Target: Molybdopterin synthase sulfur carrier subunit (bacterial), numbered sequentially: MKQIKMLYFAKLKEETGVDSETVSTSAHTAANLYDELRDRYLFSLDSSVTQVAINEEFATMNTELTDGDQVVFIPPVAGG
Starting binder, a nanobody, also numbered sequentially: DVQLVESGGGLVQAGGSLRVSCAASGRTFSIKVMGWFRQAPGKEREFVAAIRWDSGSTYYADSVKGRFTISRDSAKNTVYLQMNSLKPEDTAVYYCAALPDGGGPVATRLEESNYWGQGTQVTVSS

Predicted structure:
Amino acid sequence: MKQIKMLYFAKLKEETGVDSETVSTSAHTAANLYDELRDRYLFSLDSSVTQVAINEEFATMNTELTDGDQVVFIPPVAGG
Amino acid sequence: DVQLVESGGGLVQAGGSLRVSCAASGRTFSIKVMGWFRQAPGKEREFVAAIRWDSGSTYYADSVKGRFTISRDSAKNTVYLQMNSLKPEDTAVYYCAALPDGGGPVATRLEESNYWGQGTQVTVSS
Repeated sequence: MKQIKMLYFAKLKEETGVDSETVSTSAHTAANLYDELRDRYLFSLDSSVTQVAINEEFATMNTELTDGDQVVFIPPVAGG
Repeated sequence: DVQLVESGGGLVQAGGSLRVSCAASGRTFSIKVMGWFRQAPGKEREFVAAIRWDSGSTYYADSVKGRFTISRDSAKNTVYLQMNSLKPEDTAVYYCAALPDGGGPVATRLEESNYWGQGTQVTVSS
């Protein structure tokens, strides 16, 4: 199990109800973590429209997670 | 407040299909998530499926994934659970629940909700 520090903004903050949380997860990649959280929180946004930053640097959804990583999923701007 | 009324339960043969409905009334504009739980005799109530009202995003328990479909009709403030390929172990009272505030873990928040229907019995014969 890894401990990941999540930061939430915009729609994801609304749907989680928190600004941040530490998540204990066995997810290997950012995409796996997103799907786990999407199932938990029923995120409205598809992973295909969401970007990710790990430790303040843009990354890909295929990036492997390391214990202690800070992960931010970046939703698209409002606009339809 | 929100009131929830389930309907559509009944007796069905294994392998058959059944659709249950949950109609919401009252302060329905505040509903963010609706979902289904079920409780078989002697077992704890378990999560079945949930739908986020605005986006239509869905989530299913592993035991029903691929067989059950949750959907909604926004105009009627109604959520449906289409149950296909039914098995005797699906026999339970099916409960509808609603979340007026959509933040937090959905299955947990729904289970802790103050807004529940009275339940509808689904019985699957072998």

All complexes and binding outcomes below were computed from modelled interfaces; none was measured.

## Mutant 1: Y59N

Tyr59, in CDR2 of the starting nanobody, lay against Asp39 of the target. The mutation replaced its large aromatic ring with a smaller, polar amide side chain.

The best guess from the model was that Y59N strengthens binding by a large margin. Asn59 kept the contact with target Asp39 and added a hydrogen bond to that residue's backbone, which probably accounts for at least part of the predicted gain. Y59N was carried forward and became the running best.

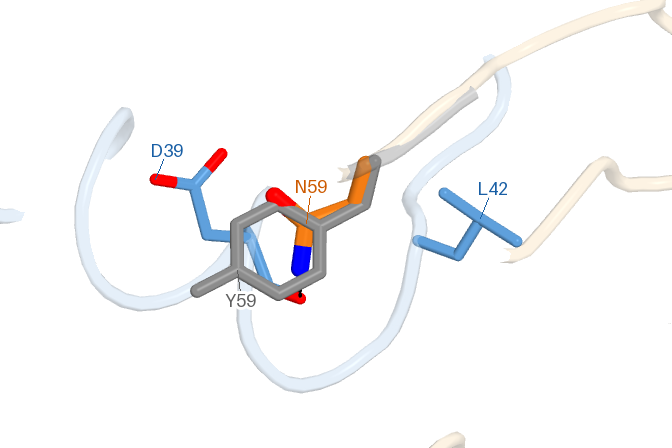
Close-up of Y59N, with the old side chain in gray, the new one in orange, and target residues Asp39 and Leu42 in blue. Each close-up shows one of several predicted models, with close polar atoms joined by dashes; the discussion ignores those that don't recur across predictions.

## Mutant 2: D54S

Asp54, also in CDR2, sat at the edge of the interface and made only slight contact with target Lys11 and Ser44. Serine is smaller and carries no charge.

The modeled complex suggested that D54S, versus the running best, does not appreciably change predicted binding. Ser54 still grazed target Ser44 but no longer reached Lys11. The lost contact was minor to begin with, which may be why its loss cost so little. The running best stayed as it was.

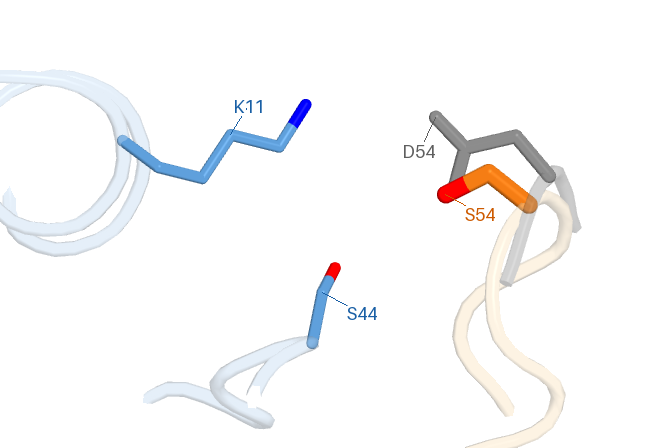
Close-up of D54S beside target residues Lys11 and Ser44.

## Mutant 3: N59Y and P105D

This mutant combined two mutations. N59Y restored the starting tyrosine in place of Asn59, which hydrogen bonded to the backbone of target Asp39 and packed against that residue. P105D put an acidic side chain in CDR3 where Pro105 had rested on target Arg40 and Tyr41.

Under N59Y and P105D together, predicted affinity for the target went down sharply. The model gave no reliable placement for either new residue, so their contacts cannot be read. Losing Asn59 probably contributed, since the same exchange in reverse had brought a large predicted gain; the share due to P105D is unknown. Neither mutation was kept.

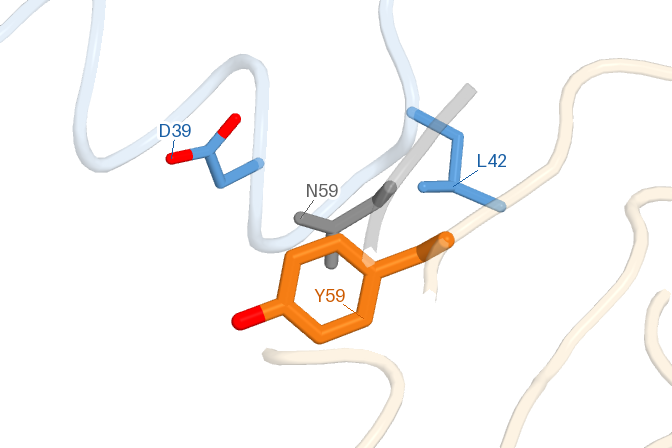
Close-up of N59Y, with target residues Asp39 and Leu42.

## Mutant 4: G104S

Gly104, in CDR3, paired through its backbone with the backbone of target Glu15 and Thr16. The mutation added a small hydroxyl-bearing side chain at a residue that had none.

The best guess here was that G104S weakens binding, and by a large margin. No dependable pose emerged for Ser104. One plausible inference is that even a small side chain was too much bulk where the two backbones met. The running best was retained.

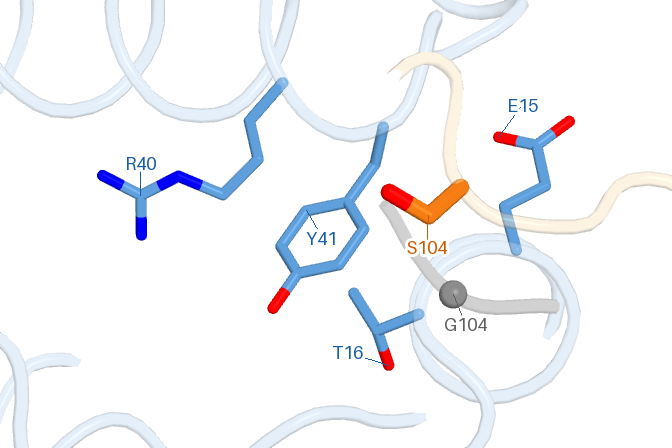
G104S laid onto the earlier design's pose, near target residues Glu15, Thr16, Arg40 and Tyr41.

## Mutant 5: N59D

Asn59 of the running best hydrogen bonded to the backbone of target Asp39 and packed against the same residue. Aspartate is nearly the same size as asparagine but negatively charged.

The modeled complex suggested that N59D, versus the running best, loosens predicted binding to the target. Asp59 still packed on target Asp39, but the hydrogen bond was gone and two negative charges now sat close together. Their repulsion is the likely reason for the loss. Asn59 was kept.

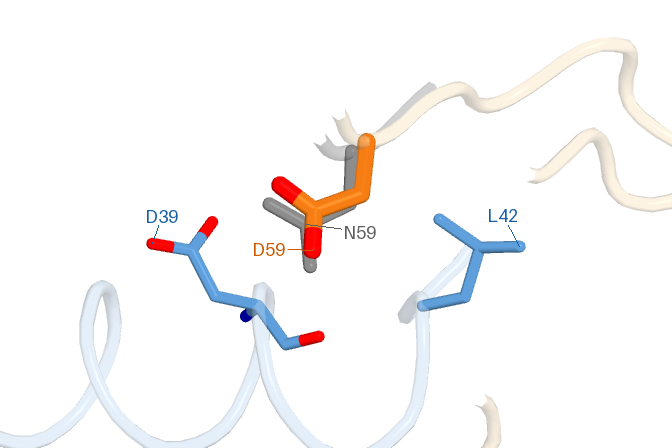
Close-up of N59D, with target residues Asp39 and Leu42.

## Mutant 6: N59Y and P105S

N59Y again exchanged Asn59, with its hydrogen bond and packing at target Asp39, for tyrosine. P105S replaced Pro105, which packed on target Arg40 and Tyr41, with a small polar residue.

Under this pair of mutations, predicted affinity for the target went down by a large margin. Neither Tyr59 nor Ser105 could be placed with confidence. The return to tyrosine again offers a likely partial cause, while the effect of P105S remained unresolved. Both mutations were dropped.

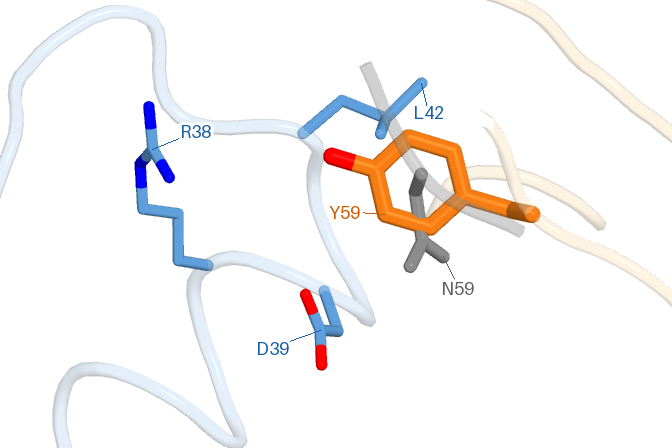
Close-up of N59Y, with target residues Arg38, Asp39 and Leu42.

## Mutant 7: A50L and G103S

Ala50, in CDR2, only brushed target Leu42. Gly103, in CDR3, ran lightly along target residues Glu14 to Gly17. Both mutations added side-chain bulk, greasy at position 50 and polar at position 103.

The model's verdict was that A50L with G103S weakens binding greatly. No trustworthy contacts were available for either new residue. Added bulk in a close-fitting region may have been the problem, but the pair does not show which position was responsible. The running best was unchanged.

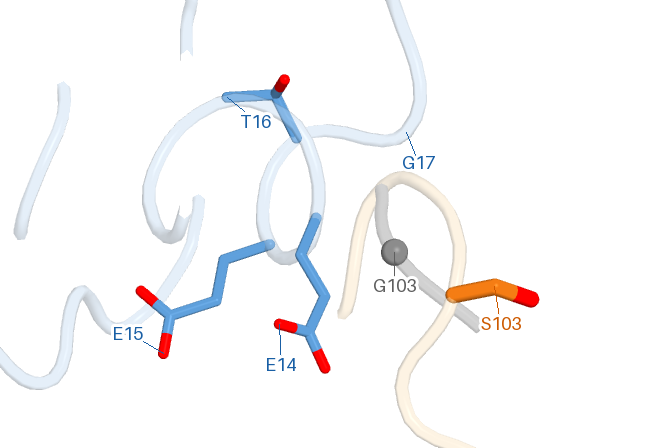
G103S laid onto the earlier design's pose, near target residues Glu14, Glu15, Thr16 and Gly17.

## Mutant 8: D54Y and G103A

Asp54 touched target Lys11 and Ser44 only faintly, and Gly103 skimmed target residues Glu14 to Gly17. D54Y introduced a large aromatic ring; G103A added a single methyl group.

The modeled complex suggested that the two mutations, versus the running best, loosen predicted binding markedly. Neither residue had a confident position in the model. D54S had been tolerated, so loss of the acid alone is an unlikely cause; the bulk of tyrosine, the change at Gly103, or both could be to blame. The mutant was set aside.

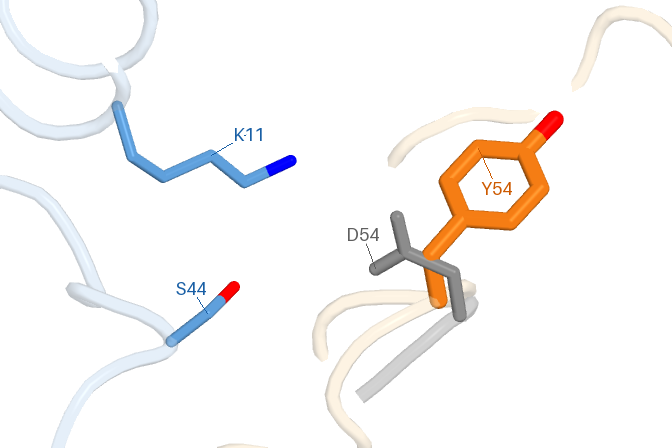
D54Y laid onto the earlier design's pose, near target residues Lys11 and Ser44.

## Mutant 9: I51V and G104Y

Ile51, in CDR2, made slight contact with target Leu42, and I51V trimmed it modestly. G104Y placed a bulky aromatic side chain at the glycine whose backbone paired with that of target Glu15 and Thr16.

Under I51V and G104Y, predicted affinity for the target dropped steeply. The new contacts could not be read with confidence. Because G104S alone had also been strongly unfavorable, the bulk added at position 104 is the likelier cause, although this pair does not isolate it. The running best stood.

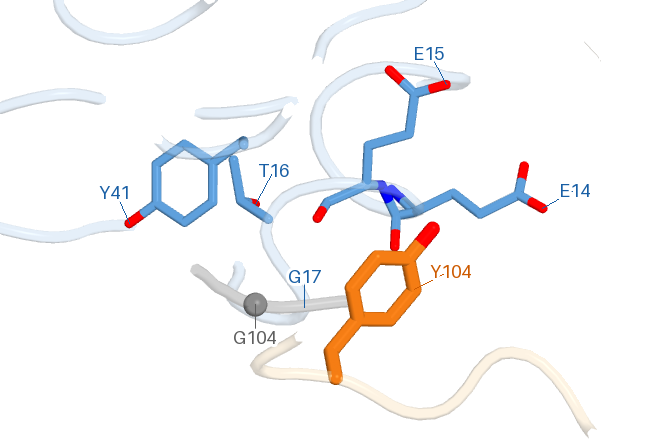
G104Y laid onto the earlier design's pose, near target residues Glu14, Glu15, Thr16, Gly17 and Tyr41.

## Mutant 10: V106A

Val106, in CDR3, bonded backbone to backbone with target Arg40, while its side chain packed on target Tyr41 and Leu42. Alanine is also nonpolar, but smaller.

The model's best guess was that V106A weakens binding by a large margin. The backbone pairing with Arg40 and the packing on Leu42 both survived, but the contact with Tyr41 disappeared. The smaller side chain probably left too little hydrophobic contact. Val106 was retained.

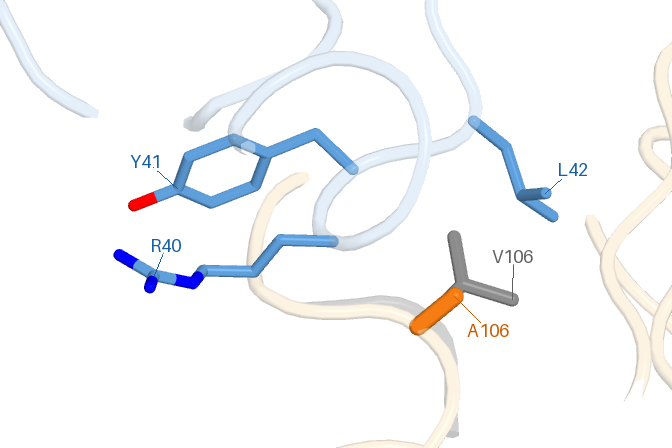
Close-up of V106A, with target residues Arg40, Tyr41 and Leu42.

## Mutant 11: A50Y and R52Y

Ala50 lightly touched target Leu42. Arg52, also in CDR2, did much more: it formed a salt bridge with target Glu15, packed on Glu15 and Leu42, and hydrogen bonded to the backbone of Tyr41 and Leu42. Both became tyrosine.

The modeled complex suggested that this pair, versus the running best, loosens predicted binding severely. Neither tyrosine was confidently placed. Tyrosine lacks the positive charge needed to pair with Glu15, a probable contributor, but the added bulk at position 50 may also have mattered. Both original residues were kept.

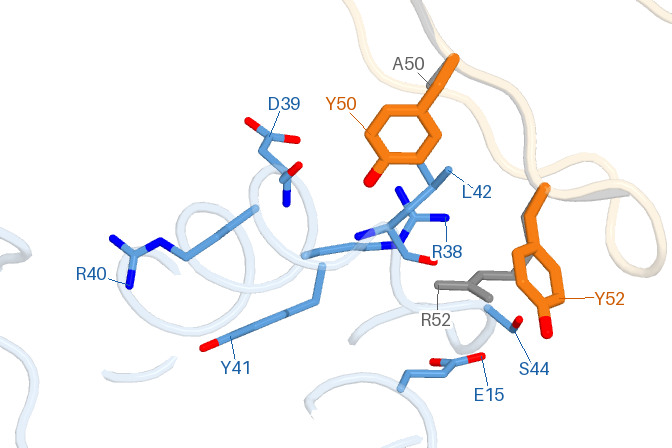
A50Y and R52Y laid onto the earlier design's pose, near target residues Glu15, Arg38, Asp39, Arg40, Tyr41, Leu42 and Ser44.

## Mutant 12: S55D

Ser55, in CDR2, hydrogen bonded to target Ser44 and packed against it. Aspartate could still form hydrogen bonds, but it is larger and negatively charged.

Under S55D, predicted affinity for the target went down by a large margin. The model did not settle on a reliable pose for Asp55. The likely inference is that this site poorly accommodated the extra size, the charge, or both. Ser55 remained in the running best.

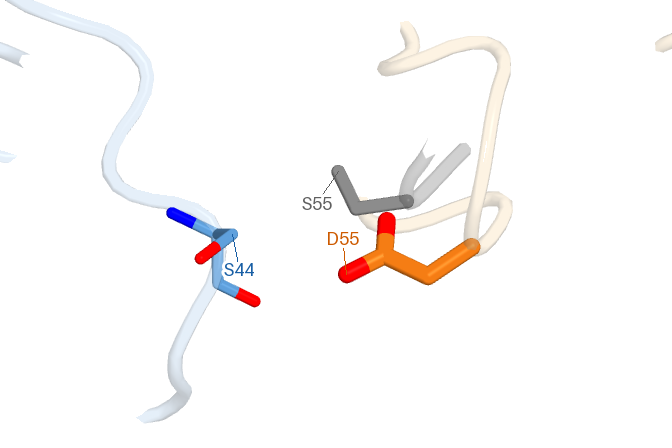
Close-up of S55D beside target residue Ser44.

## Mutant 13: I51F and P100L

Ile51 brushed target Leu42, while Pro100, in CDR3, had no steady contact with the target. I51F brought in an aromatic ring, and P100L exchanged proline for a more flexible hydrophobic residue.

The best guess was that I51F with P100L strengthens binding. Yet Phe51 still only grazed Leu42, and Leu100 made no lasting target contact. The contacts therefore do not explain the predicted gain, nor can it be assigned to either mutation. Both were carried into the new running best.

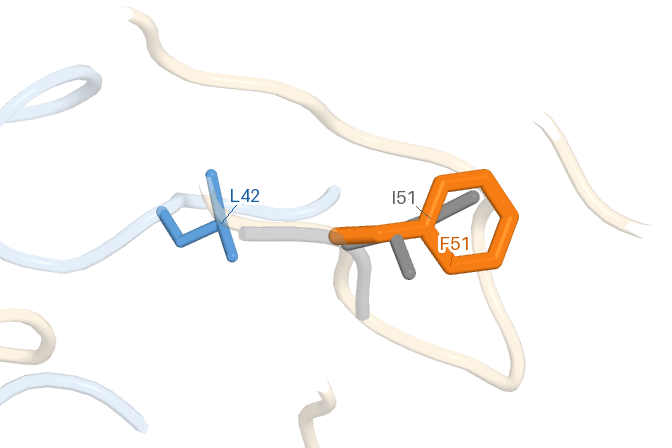
Close-up of I51F beside target residue Leu42.

## Mutant 14: M34V, F51I, T58F and T108E

F51I returned position 51, in light contact with target Leu42, to its starting isoleucine. Thr58, in CDR2, slightly touched target Arg38 and Leu42 and became phenylalanine. Met34 in CDR1 and Thr108 in CDR3 had no steady target contact; they became valine and glutamate.

The modeled complex suggested that the four mutations, versus the running best, tighten predicted binding. Ile51 and Phe58 made only faint contact with Leu42, and Val34 and Glu108 made none that lasted. Elsewhere, Asn59 gained packing on Leu42 while Ser57 lost it. These mixed changes do not identify a cause. All four mutations were carried forward, alongside Y59N and P100L.

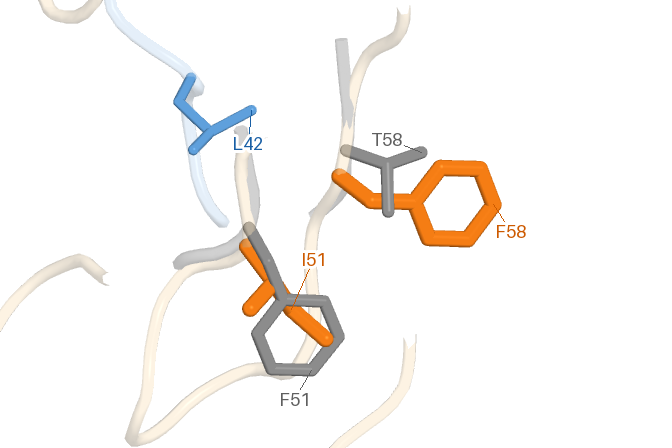
Close-up of T58F and F51I, with target residue Leu42.

## Mutant 15: S57T, N59R, G103P and P105V

In the running best, Ser57 hydrogen bonded to target Arg38 and to the backbone of Phe43. Asn59 hydrogen bonded to the backbone of Asp39 and packed on Asp39 and Leu42. Gly103 skimmed Glu14 to Gly17, and Pro105 packed on Tyr41. All four were replaced together.

Under the combined mutations, predicted affinity for the target fell steeply. Thr57 packed on Leu42 but lost both of serine's hydrogen bonds. Arg59 kept its contacts with Asp39 but not with Leu42, Pro103 changed little, and Val105 touched both Arg40 and Tyr41. The lost polar contacts at position 57 may have contributed, though no single mutation was isolated. None was kept.

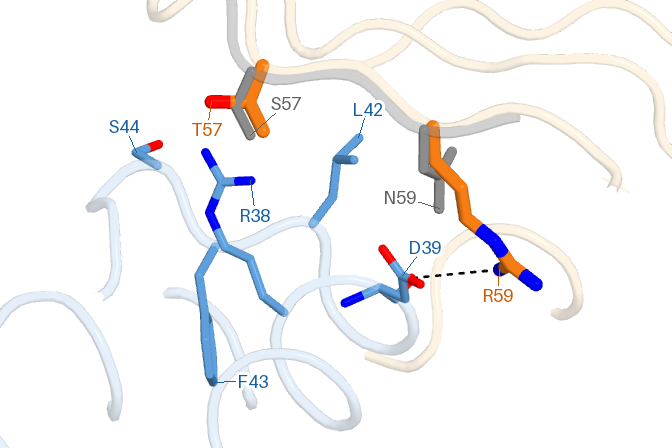
Close-up of S57T and N59R, with target residues Arg38, Asp39, Leu42, Phe43 and Ser44.

## Mutant 16: A50F, I51Y, N59Y and P105D

Ala50 and Ile51 each lightly touched target Leu42. Asn59 held the backbone of Asp39 and packed on Asp39 and Leu42, while Pro105 packed on Tyr41. The mutations placed aromatic rings at the three CDR2 positions and an acid at position 105.

The model's guess was that this combination weakens binding by a large margin. None of the four new residues had a dependable pose. Loss of Asn59 and crowding by the larger rings are both plausible causes, but they cannot be separated here. The running best was unchanged.

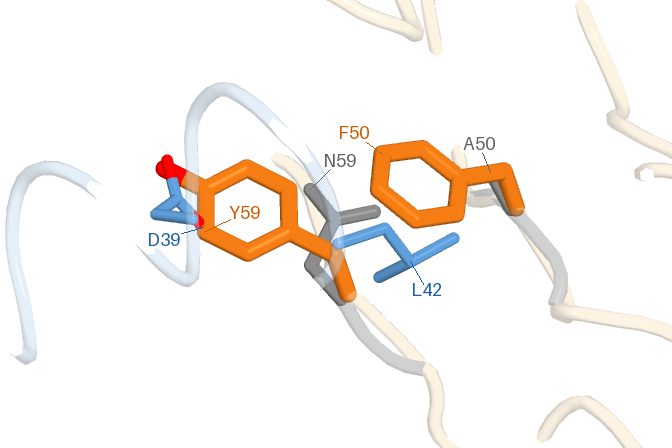
N59Y and A50F laid onto the earlier design's pose, near target residues Asp39 and Leu42.

## Overall best and lessons for this target

The overall best was mutant 14, predicted to bind far better than the starting nanobody, with moderate confidence in its modelled interface. It differed from the start by M34V, T58F, Y59N, P100L and T108E.

Final sequence: DVQLVESGGGLVQAGGSLRVSCAASGRTFSIKVVGWFRQAPGKEREFVAAIRWDSGSFNYADSVKGRFTISRDSAKNTVYLQMNSLKPEDTAVYYCAALLDGGGPVAERLEESNYWGQGTQVTVSS

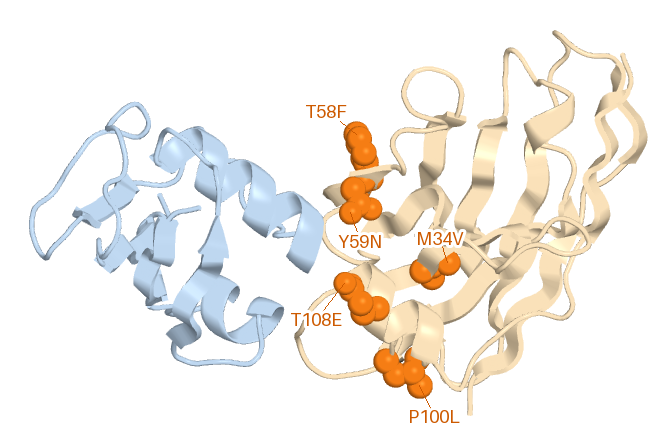
The whole final complex, with the target in pale blue, the binder in pale orange, and side chains that differ from the start shown as orange spheres.

The predictions favor a binder that meets the target's 38–44 stretch with small polar and compact hydrophobic side chains, and Glu15 with a positive charge. At position 59, asparagine was preferred to tyrosine and aspartate in single mutations, so a neutral polar group suits the Asp39 site and a negative charge does not. At position 55, serine suits target Ser44 better than aspartate. Val106 fills a hydrophobic contact with Tyr41 and Leu42 that alanine only partly replaces.

Gly104 is best left without a side chain, where its backbone pairs with Glu15 and Thr16. Arg52 is worth preserving for its salt bridge with Glu15, although it was tested only alongside a change at Ala50. Ser57 also looks useful for its hydrogen bonds, with similar doubt.

Bulk at positions 50 and 103, and replacements for Pro105, appeared only in losing combinations, so caution is sensible but the individual effects are unproven. Position 54 tolerated serine. The gains that came with changes at positions 34, 51, 58, 100 and 108 belong to groups of mutations, and the contacts do not show which of them mattered.